# Substitutions in a minibinder against a DUF3846 domain-containing protein

The binder covered an exposed strand edge of the target, a DUF3846 domain-containing protein from Bacillota, along with a neighbouring hydrophobic patch and an acidic loop. All structures and outcomes here came from computation, and none was measured.

Target sequence: MKVVYVEPNKVAEIRNIDSGLKSMQKVVGGYIEAIYPFSDPVAIICNEEGKINSLELNRGLADDNGDLYEIIAGSFFICLARPDSEDFEGLTDELASKYLEIFKYPEVFMMENRKLVSLKWGKN

Starting binder: MSPRQPPRVSLRDEDGRARIVARDRDGNPYPVTTPDDLERLRRAVEAEEGELLVRMVLRLLRAFRR

Predicted complex (target, then binder):
Amino acid sequence: MKVVYVEPNKVAEIRNIDSGLKSMQKVVGGYIEAIYPFSDPVAIICNEEGKINSLELNRGLADDNGDLYEIIAGSFFICLARPDSEDFEGLTDELASKYLEIFKYPEVFMMENRKLVSLKWGKN
Amino acid sequence: MSPRQPPRVSLRDEDGRARIVARDRDGNPYPVTTPDDLERLRRAVEAEEGELLVRMVLRLLRAFRR
Repeated sequence: MKVVYVEPNKVAEIRNIDSGLKSMQKVVGGYIEAIYPFSDPVAIICNEEGKINSLELNRGLADDNGDLYEIIAGSFFICLARPDSEDFEGLTDELASKYLEIFKYPEVFMMENRKLVSLKWGKN
Repeated sequence: MSPRQPPRVSLRDEDGRARIVARDRDGNPYPVTTPDDLERLRRAVEAEEGELLVRMVLRLLRAFRR
């Protein structure tokens, strides 16, 4: 299935992976967690223990005001999760392009005016 | 704007069995071991969120069987 794959400190990329649990665990490096933070029919698949095991901070999730409410630690990917499907599926070209751009550049996290913020880096 | 969390489900494969925990937008945990646990989850959460979480659990179970 076609996914957007995101590593800490790297530009996001498109990959094709198998949809079985063992394949997903290999990609994230441990036990998996599925998160549904978007209105699009997509899921983030990440490492359930990423923060507990002190994996590198990867990308932030922000609300409509641009305020961070979540930081994903470790490698993750984005796949299709249609409401009427019992399977994770490959992204459409439109959704792959959208989420590749959303997560394209690596981020660093810092406190600015007592608020957690992220800065993108690695743009060419 | 409300500081609610996105819905999430985790799966651990232990001794050939799937151990699943769903979490609603308020962070409440719902362990899923049996079919009755799925029905309990559906009843304990708002209808739309409950259907989403049940679907998430079913997708993870399908991935586990592969």

The binder's first strand and preceding loop formed backbone hydrogen bonds with target Ile32, Ala34 and Tyr36. Its second helix lay across target Leu21 and the loop from Ala81 to Phe88. Each variant was built on and compared with the baseline, the best design at that point.

## P7F, S10K, M56L

The P7F/S10K/M56L variant was predicted to bind far less strongly. In the baseline, binder Ser10 hydrogen-bonded to target Glu48, while binder Pro7 and Met56 met target Tyr36. The variant could not be placed reliably, so its contacts were unknown.

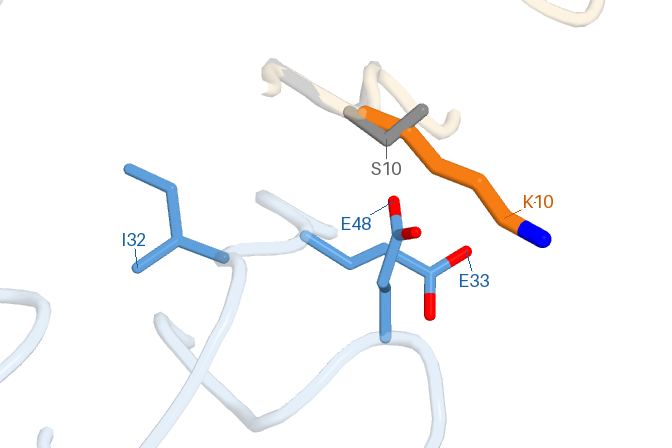
Binder S10K near target Ile32, Glu33 and Glu48, with the old side chain gray, the new one orange and target residues blue. Here and below, any dashes link polar atoms that lie close in one sampled model; the discussion ignores those that don't recur across predictions.

## M1Y, R55K, M56E

With M1Y, R55K and M56E, computed binding was greatly diminished. Binder Met1 had no lasting contact, Arg55 had paired with target Glu86, and Met56 had rested on target Tyr36. A new carboxylate may have suited this acidic region poorly, but no dependable complex emerged to show it.

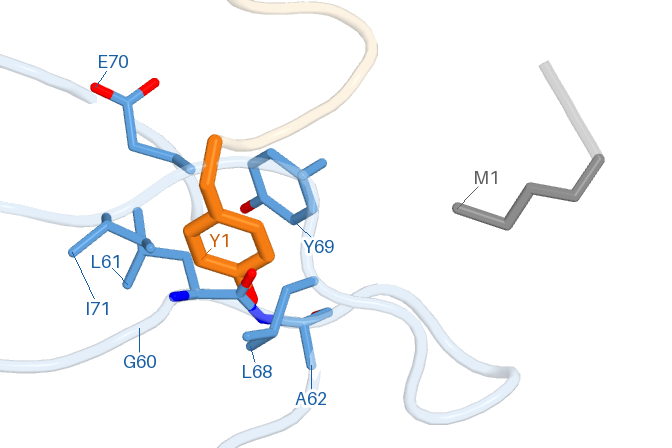
Binder M1Y, overlaid on the baseline pose, near target Leu68, Tyr69 and Glu70.

## L11Y, L52Y, R66L

Making L11Y, L52Y and R66L was expected to compromise binding severely. The substitutions replaced binder Leu11, which touched target Leu21, and Arg66, which engaged target Ser19 and Asp87. Binder Leu52 had only grazed the target. The variant's position was too uncertain to assign a cause.

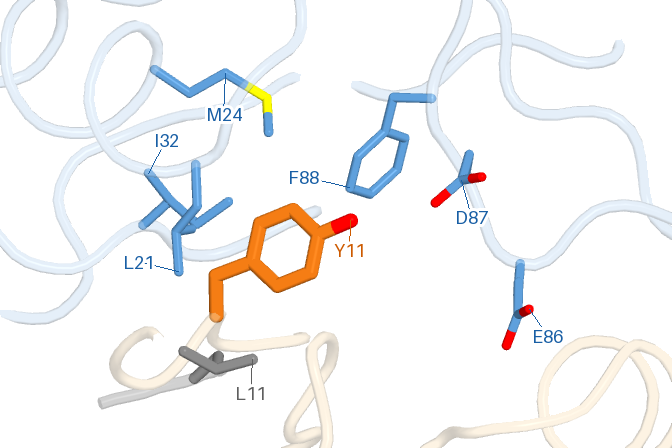
Binder L11Y with target Leu21, Met24, Ile32 and Phe88.

## P6W, V9W, R55E

Modelling of P6W, V9W and R55E gave heavily impaired binding. Binder Pro6 had nestled against target Ile35, Pro37 and Tyr69, and binder Val9 belonged to the paired strand. No reliable arrangement was found. Crowding by the tryptophans and repulsion between binder Glu55 and target Glu86 were both plausible.

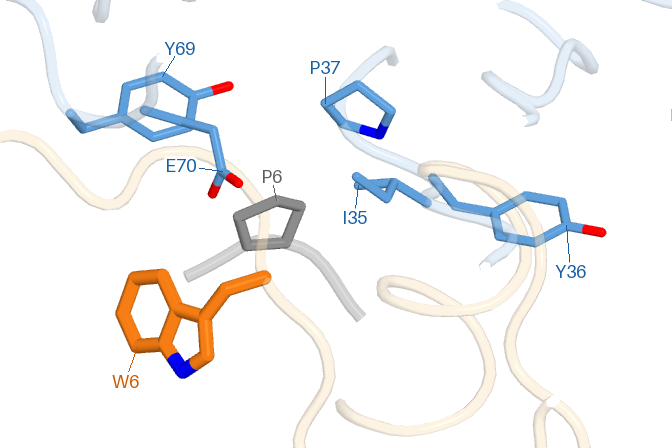
Binder P6W, overlaid on the baseline pose, near target Ile35, Pro37 and Tyr69.

## R8K, V9H, L58N

In the R8K/V9H/L58N variant, predicted recognition of the target was much poorer than in the baseline. Binder Arg8 had bridged target Glu33 and Glu70, Val9 had paired with target Ala34, and Leu58 had brushed target Glu86. Lysine may span two carboxylates less well than arginine, although the new contacts could not be established.

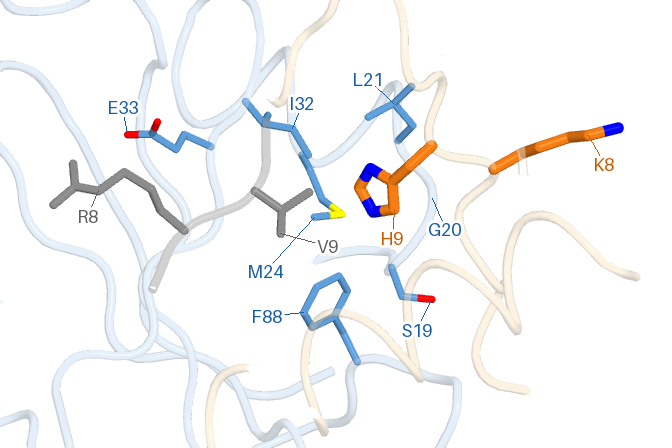
Binder V9H and R8K, overlaid on the baseline pose, with target Leu21, Ile32 and Glu33.

## R55S, L58Q, R59Y

The R55S/L58Q/R59Y variant was modelled as binding far more weakly. Binder Arg59 had hydrogen-bonded to target Tyr36 and the backbone of Arg82 and Ser85. Removing two arginines that faced the acidic loop may explain why no clear binding mode remained.

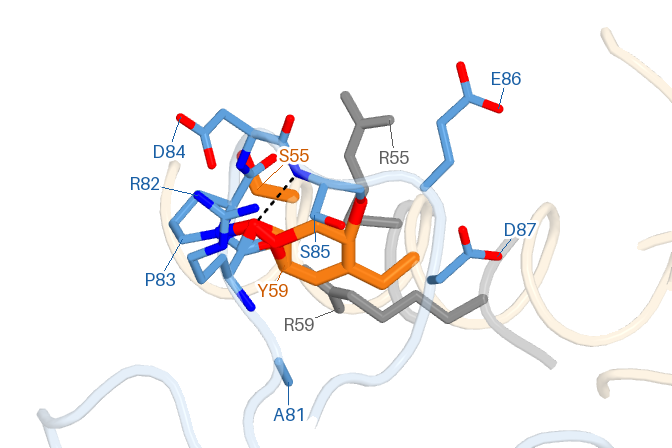
Binder R59Y and R55S beside the target loop from Ala81 to Asp87.

## R55M

With R55M alone, predicted binding was greatly enhanced, and this variant became the baseline. Binder Arg55 had formed a salt bridge with target Glu86 and a hydrogen bond to the backbone of target Pro83. Met55 instead lay against target Ser85 and Glu86, while binder Arg62 took up a salt bridge with Glu86. The helix thus seemed to gain packing while keeping a partner for that charge.

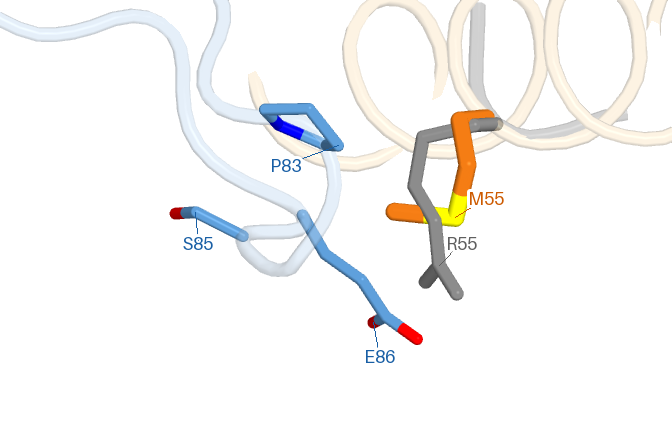
Binder R55M with target Pro83, Ser85 and Glu86.

## R12V, R59F, L60M

Introducing R12V, R59F and L60M was expected to weaken binding drastically. Binder Arg12 had formed salt bridges with target Glu48 and Glu49, Arg59 had bonded to the target loop's backbone, and Leu60 had touched target Phe88. Valine and phenylalanine cannot supply those polar bonds, a possible cause, but the complex was too uncertain to interpret.

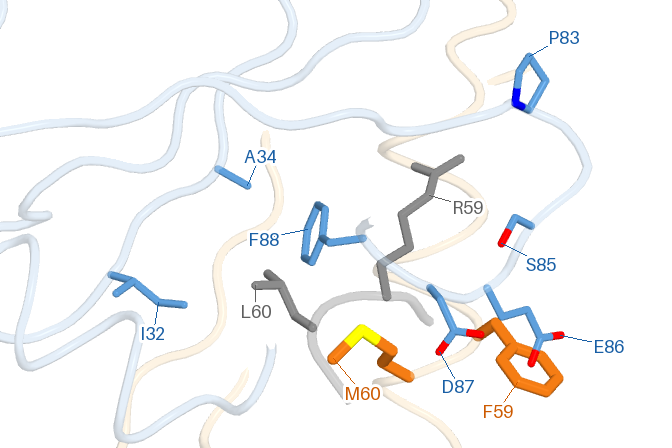
Binder R59F and L60M, overlaid on the baseline pose, with target Ile32, Glu86 and Phe88.

## V9A, S10E, L58A

For V9A, S10E and L58A, the calculation returned sharply impaired binding. Binder Ser10 had sat against target Glu33 and Glu48, where another glutamate would probably be repelled. The alanines also trimmed hydrophobic side chains from the strand and helix. No trustworthy placement was obtained.

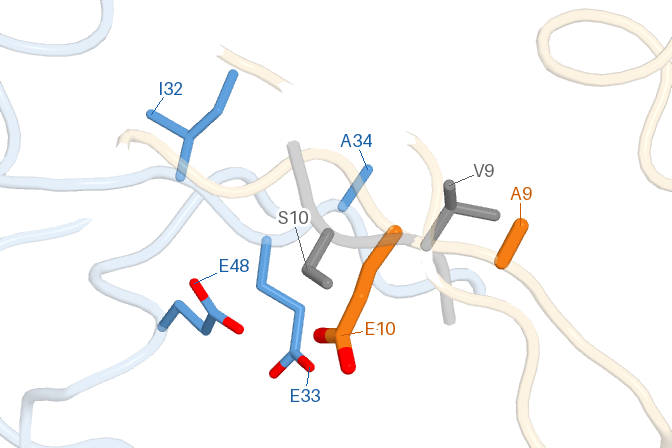
Binder S10E and V9A, overlaid on the baseline pose, near target Glu33, Ala34 and Glu48.

## R4P, P29A, E46S, L60M

In the R4P/P29A/E46S/L60M variant, predicted recognition improved, and all four substitutions were kept. Whereas binder Leu60 had reached only target Phe88, Met60 also reached Ile32 and Ala34. The other three positions made no persistent target contact. The longer, flexible methionine was therefore a likely contributor, though it was not tested alone.

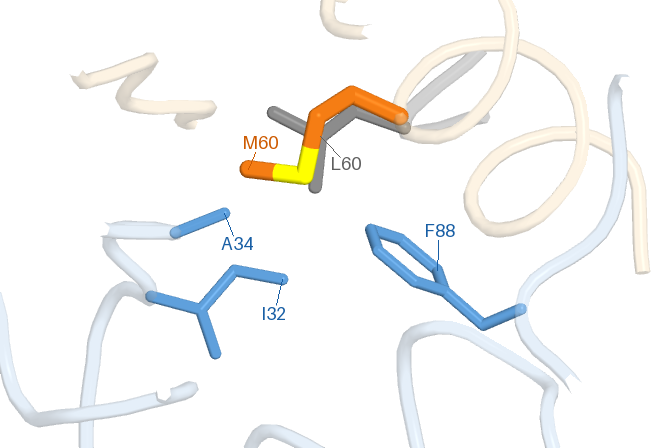
Binder L60M with target Ile32, Ala34 and Phe88.

## A63F

The A63F variant was predicted to bind much less strongly. Binder Ala63 had made a backbone hydrogen bond with target Leu21 and touched Met24. Phenylalanine spread over target Gly20, Leu21, Met24, Ile32 and Phe88, but that bond disappeared. Binder Phe64 also lost target Leu21, and binder Arg66 lost target Ser19, suggesting that the ring displaced the end of the helix.

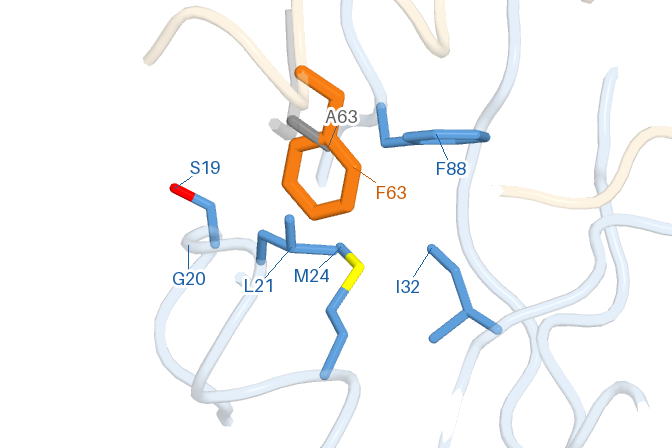
Binder A63F among target Gly20, Leu21, Met24, Ile32 and Phe88.

## P6F, M56N, F64H

With P6F, M56N and F64H, modelled binding fell steeply. Binder Phe6 kept proline's partners and added target Glu70, and binder Asn56 hydrogen-bonded to target Tyr36. However, binder Pro7 lost its backbone bond to that tyrosine, and His64 only skimmed target Leu21. These losses may have outweighed the additions.

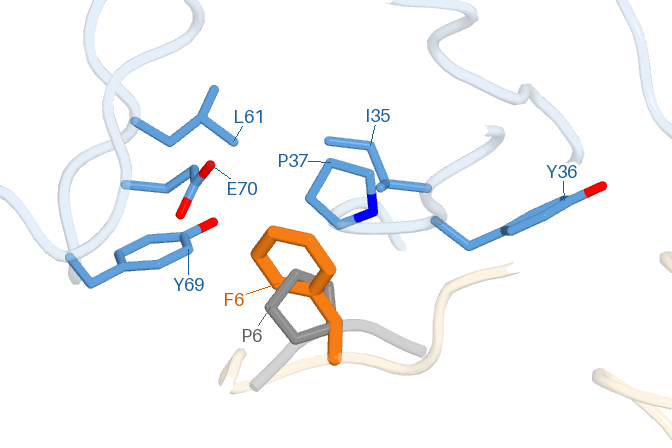
Binder P6F near target Ile35, Pro37, Tyr69 and Glu70.

## D13P, D26A, R66Q

Making D13P, D26A and R66Q was expected to improve binding, and all three entered the baseline. Binder Pro13 settled against target Tyr31, which Asp13 had hardly reached. Binder Gln66 kept the hydrogen bond to target Ser19 but gave up the salt bridge with Asp87, while position 26 stayed off the interface. Better packing or shedding negative charge near an acidic target could have helped.

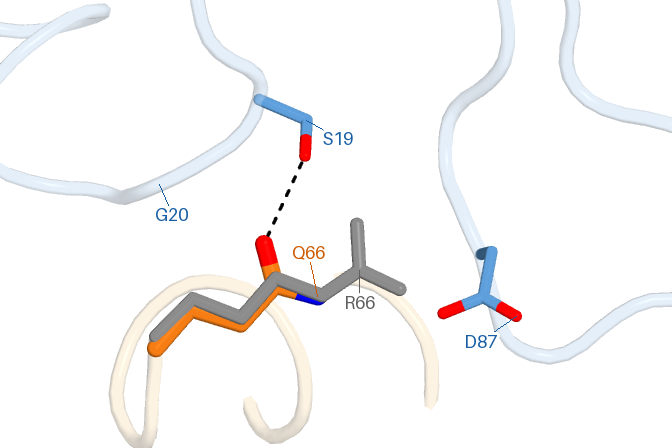
Binder R66Q with target Ser19, Gly20 and Asp87.

## L52I, M56G, A63L

Modelling of L52I, M56G and A63L gave improved binding, and the set was carried forward. Binder Ile52 gained contact with target Tyr36 as Gly56 largely relinquished it. Binder Leu63 lay against target Leu21, Met24 and Phe88 without alanine's backbone bond, so that bond appeared dispensable. Leucine may have fitted this patch well, but its share of the gain was not isolated.

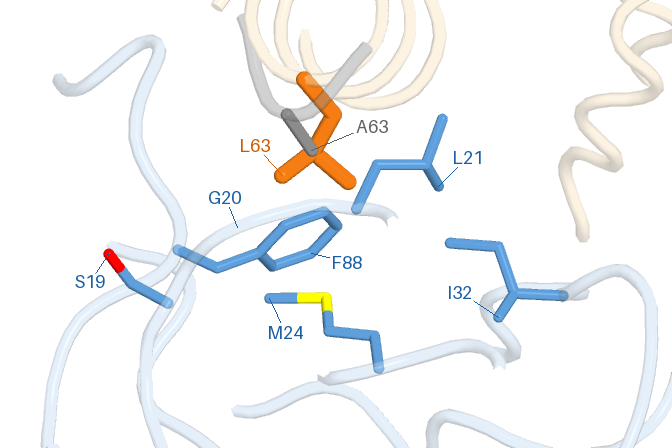
Binder A63L among target Leu21, Met24 and Phe88.

## R12A, R59S, F64V, Q66A

In the R12A/R59S/F64V/Q66A variant, computed recognition was poorer than in the baseline. Binder Ala12 still met target Tyr31 but had no salt bridges to Glu48 and Glu49. Binder Ser59 touched target Phe88 and bonded to the backbone of Glu86, a thin replacement for arginine's network. Binder positions 64 and 66 lost only marginal contacts, making the missing arginines the likelier cause.

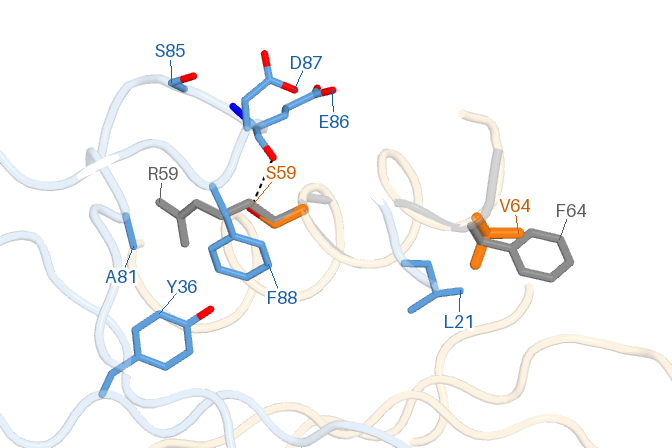
Binder R59S and F64V with target Leu21, Tyr36, Glu86 and Phe88.

## P7L, G56V, F64M

The P7L/G56V/F64M variant was predicted to bind less strongly. Binder Leu7 retained the backbone bond to target Tyr36, Val56 made fuller contact with that tyrosine, and position 64 remained peripheral. These contacts did not explain the decline. Elsewhere, binder Arg62 lost its salt bridge with target Glu86, and binder Met60 lost target Glu33, hinting at a shifted helix.

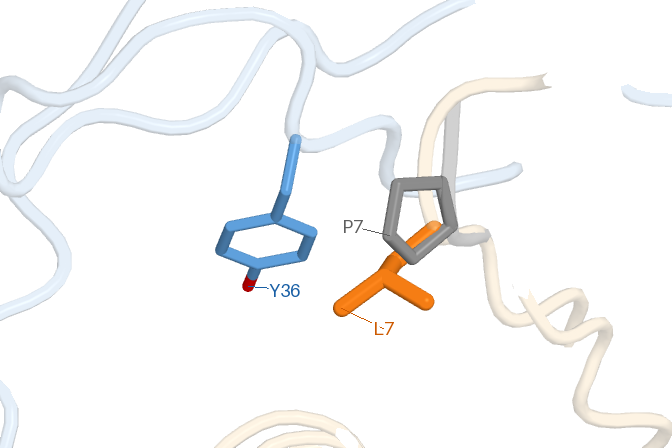
Binder P7L beside target Tyr36.

## L63F

With L63F alone, computed binding was diminished. Binder Phe63 kept leucine's partners and added target Ile32, while binder Met60 lost contact with target Glu33. As with A63F, the ring touched more of the target yet fared worse, which suggested it was too bulky or rigid for this site.

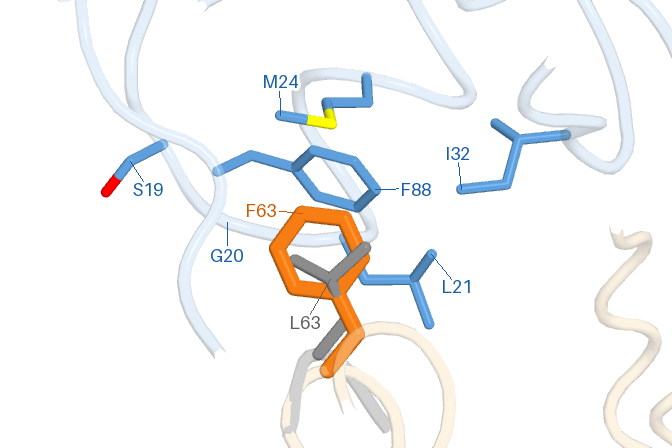
Binder L63F among target Leu21, Met24, Ile32 and Phe88.

## The final design and what the target favored

The best design carried R4P, D13P, D26A, P29A, E46S, L52I, R55M, M56G, L60M, A63L and R66Q. It was predicted to bind far better than the starting binder, with a confidently modelled interface.

Final binder: MSPPQPPRVSLRPEDGRARIVARDRAGNAYPVTTPDDLERLRRAVSAEEGEILVMGVLRMLRLFRQ

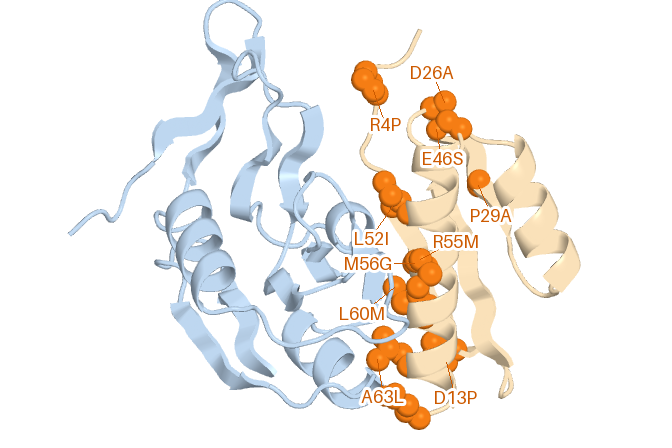
The final complex, with the target pale blue, the binder pale orange and side chains that differ from the start as orange spheres.

The predictions favored a binder whose backbone paired with target Ile32, Ala34 and Tyr36. Along that segment, binder Arg8 and Arg12 met the target's glutamates, with a small serine at 10 and prolines at 6 and 13 supplying compact packing.

On the binder's helix, they favored Arg59 and Arg62 against the acidic loop and methionine at 55, the only gain traced to a single substitution. Nonaromatic hydrophobic residues completed the interface: binder Ile52, with glycine at 56, by target Tyr36; binder Met60 over target Ile32 and Ala34; and binder Leu63 against target Leu21, Met24 and Phe88.

The clearest thing to avoid was phenylalanine at binder position 63. On weaker evidence from combined substitutions, the predictions also disfavored replacing binder Arg8, Arg12 or Arg59, placing either charge at 10, and introducing aromatic rings at 6, 7, 9 or 11.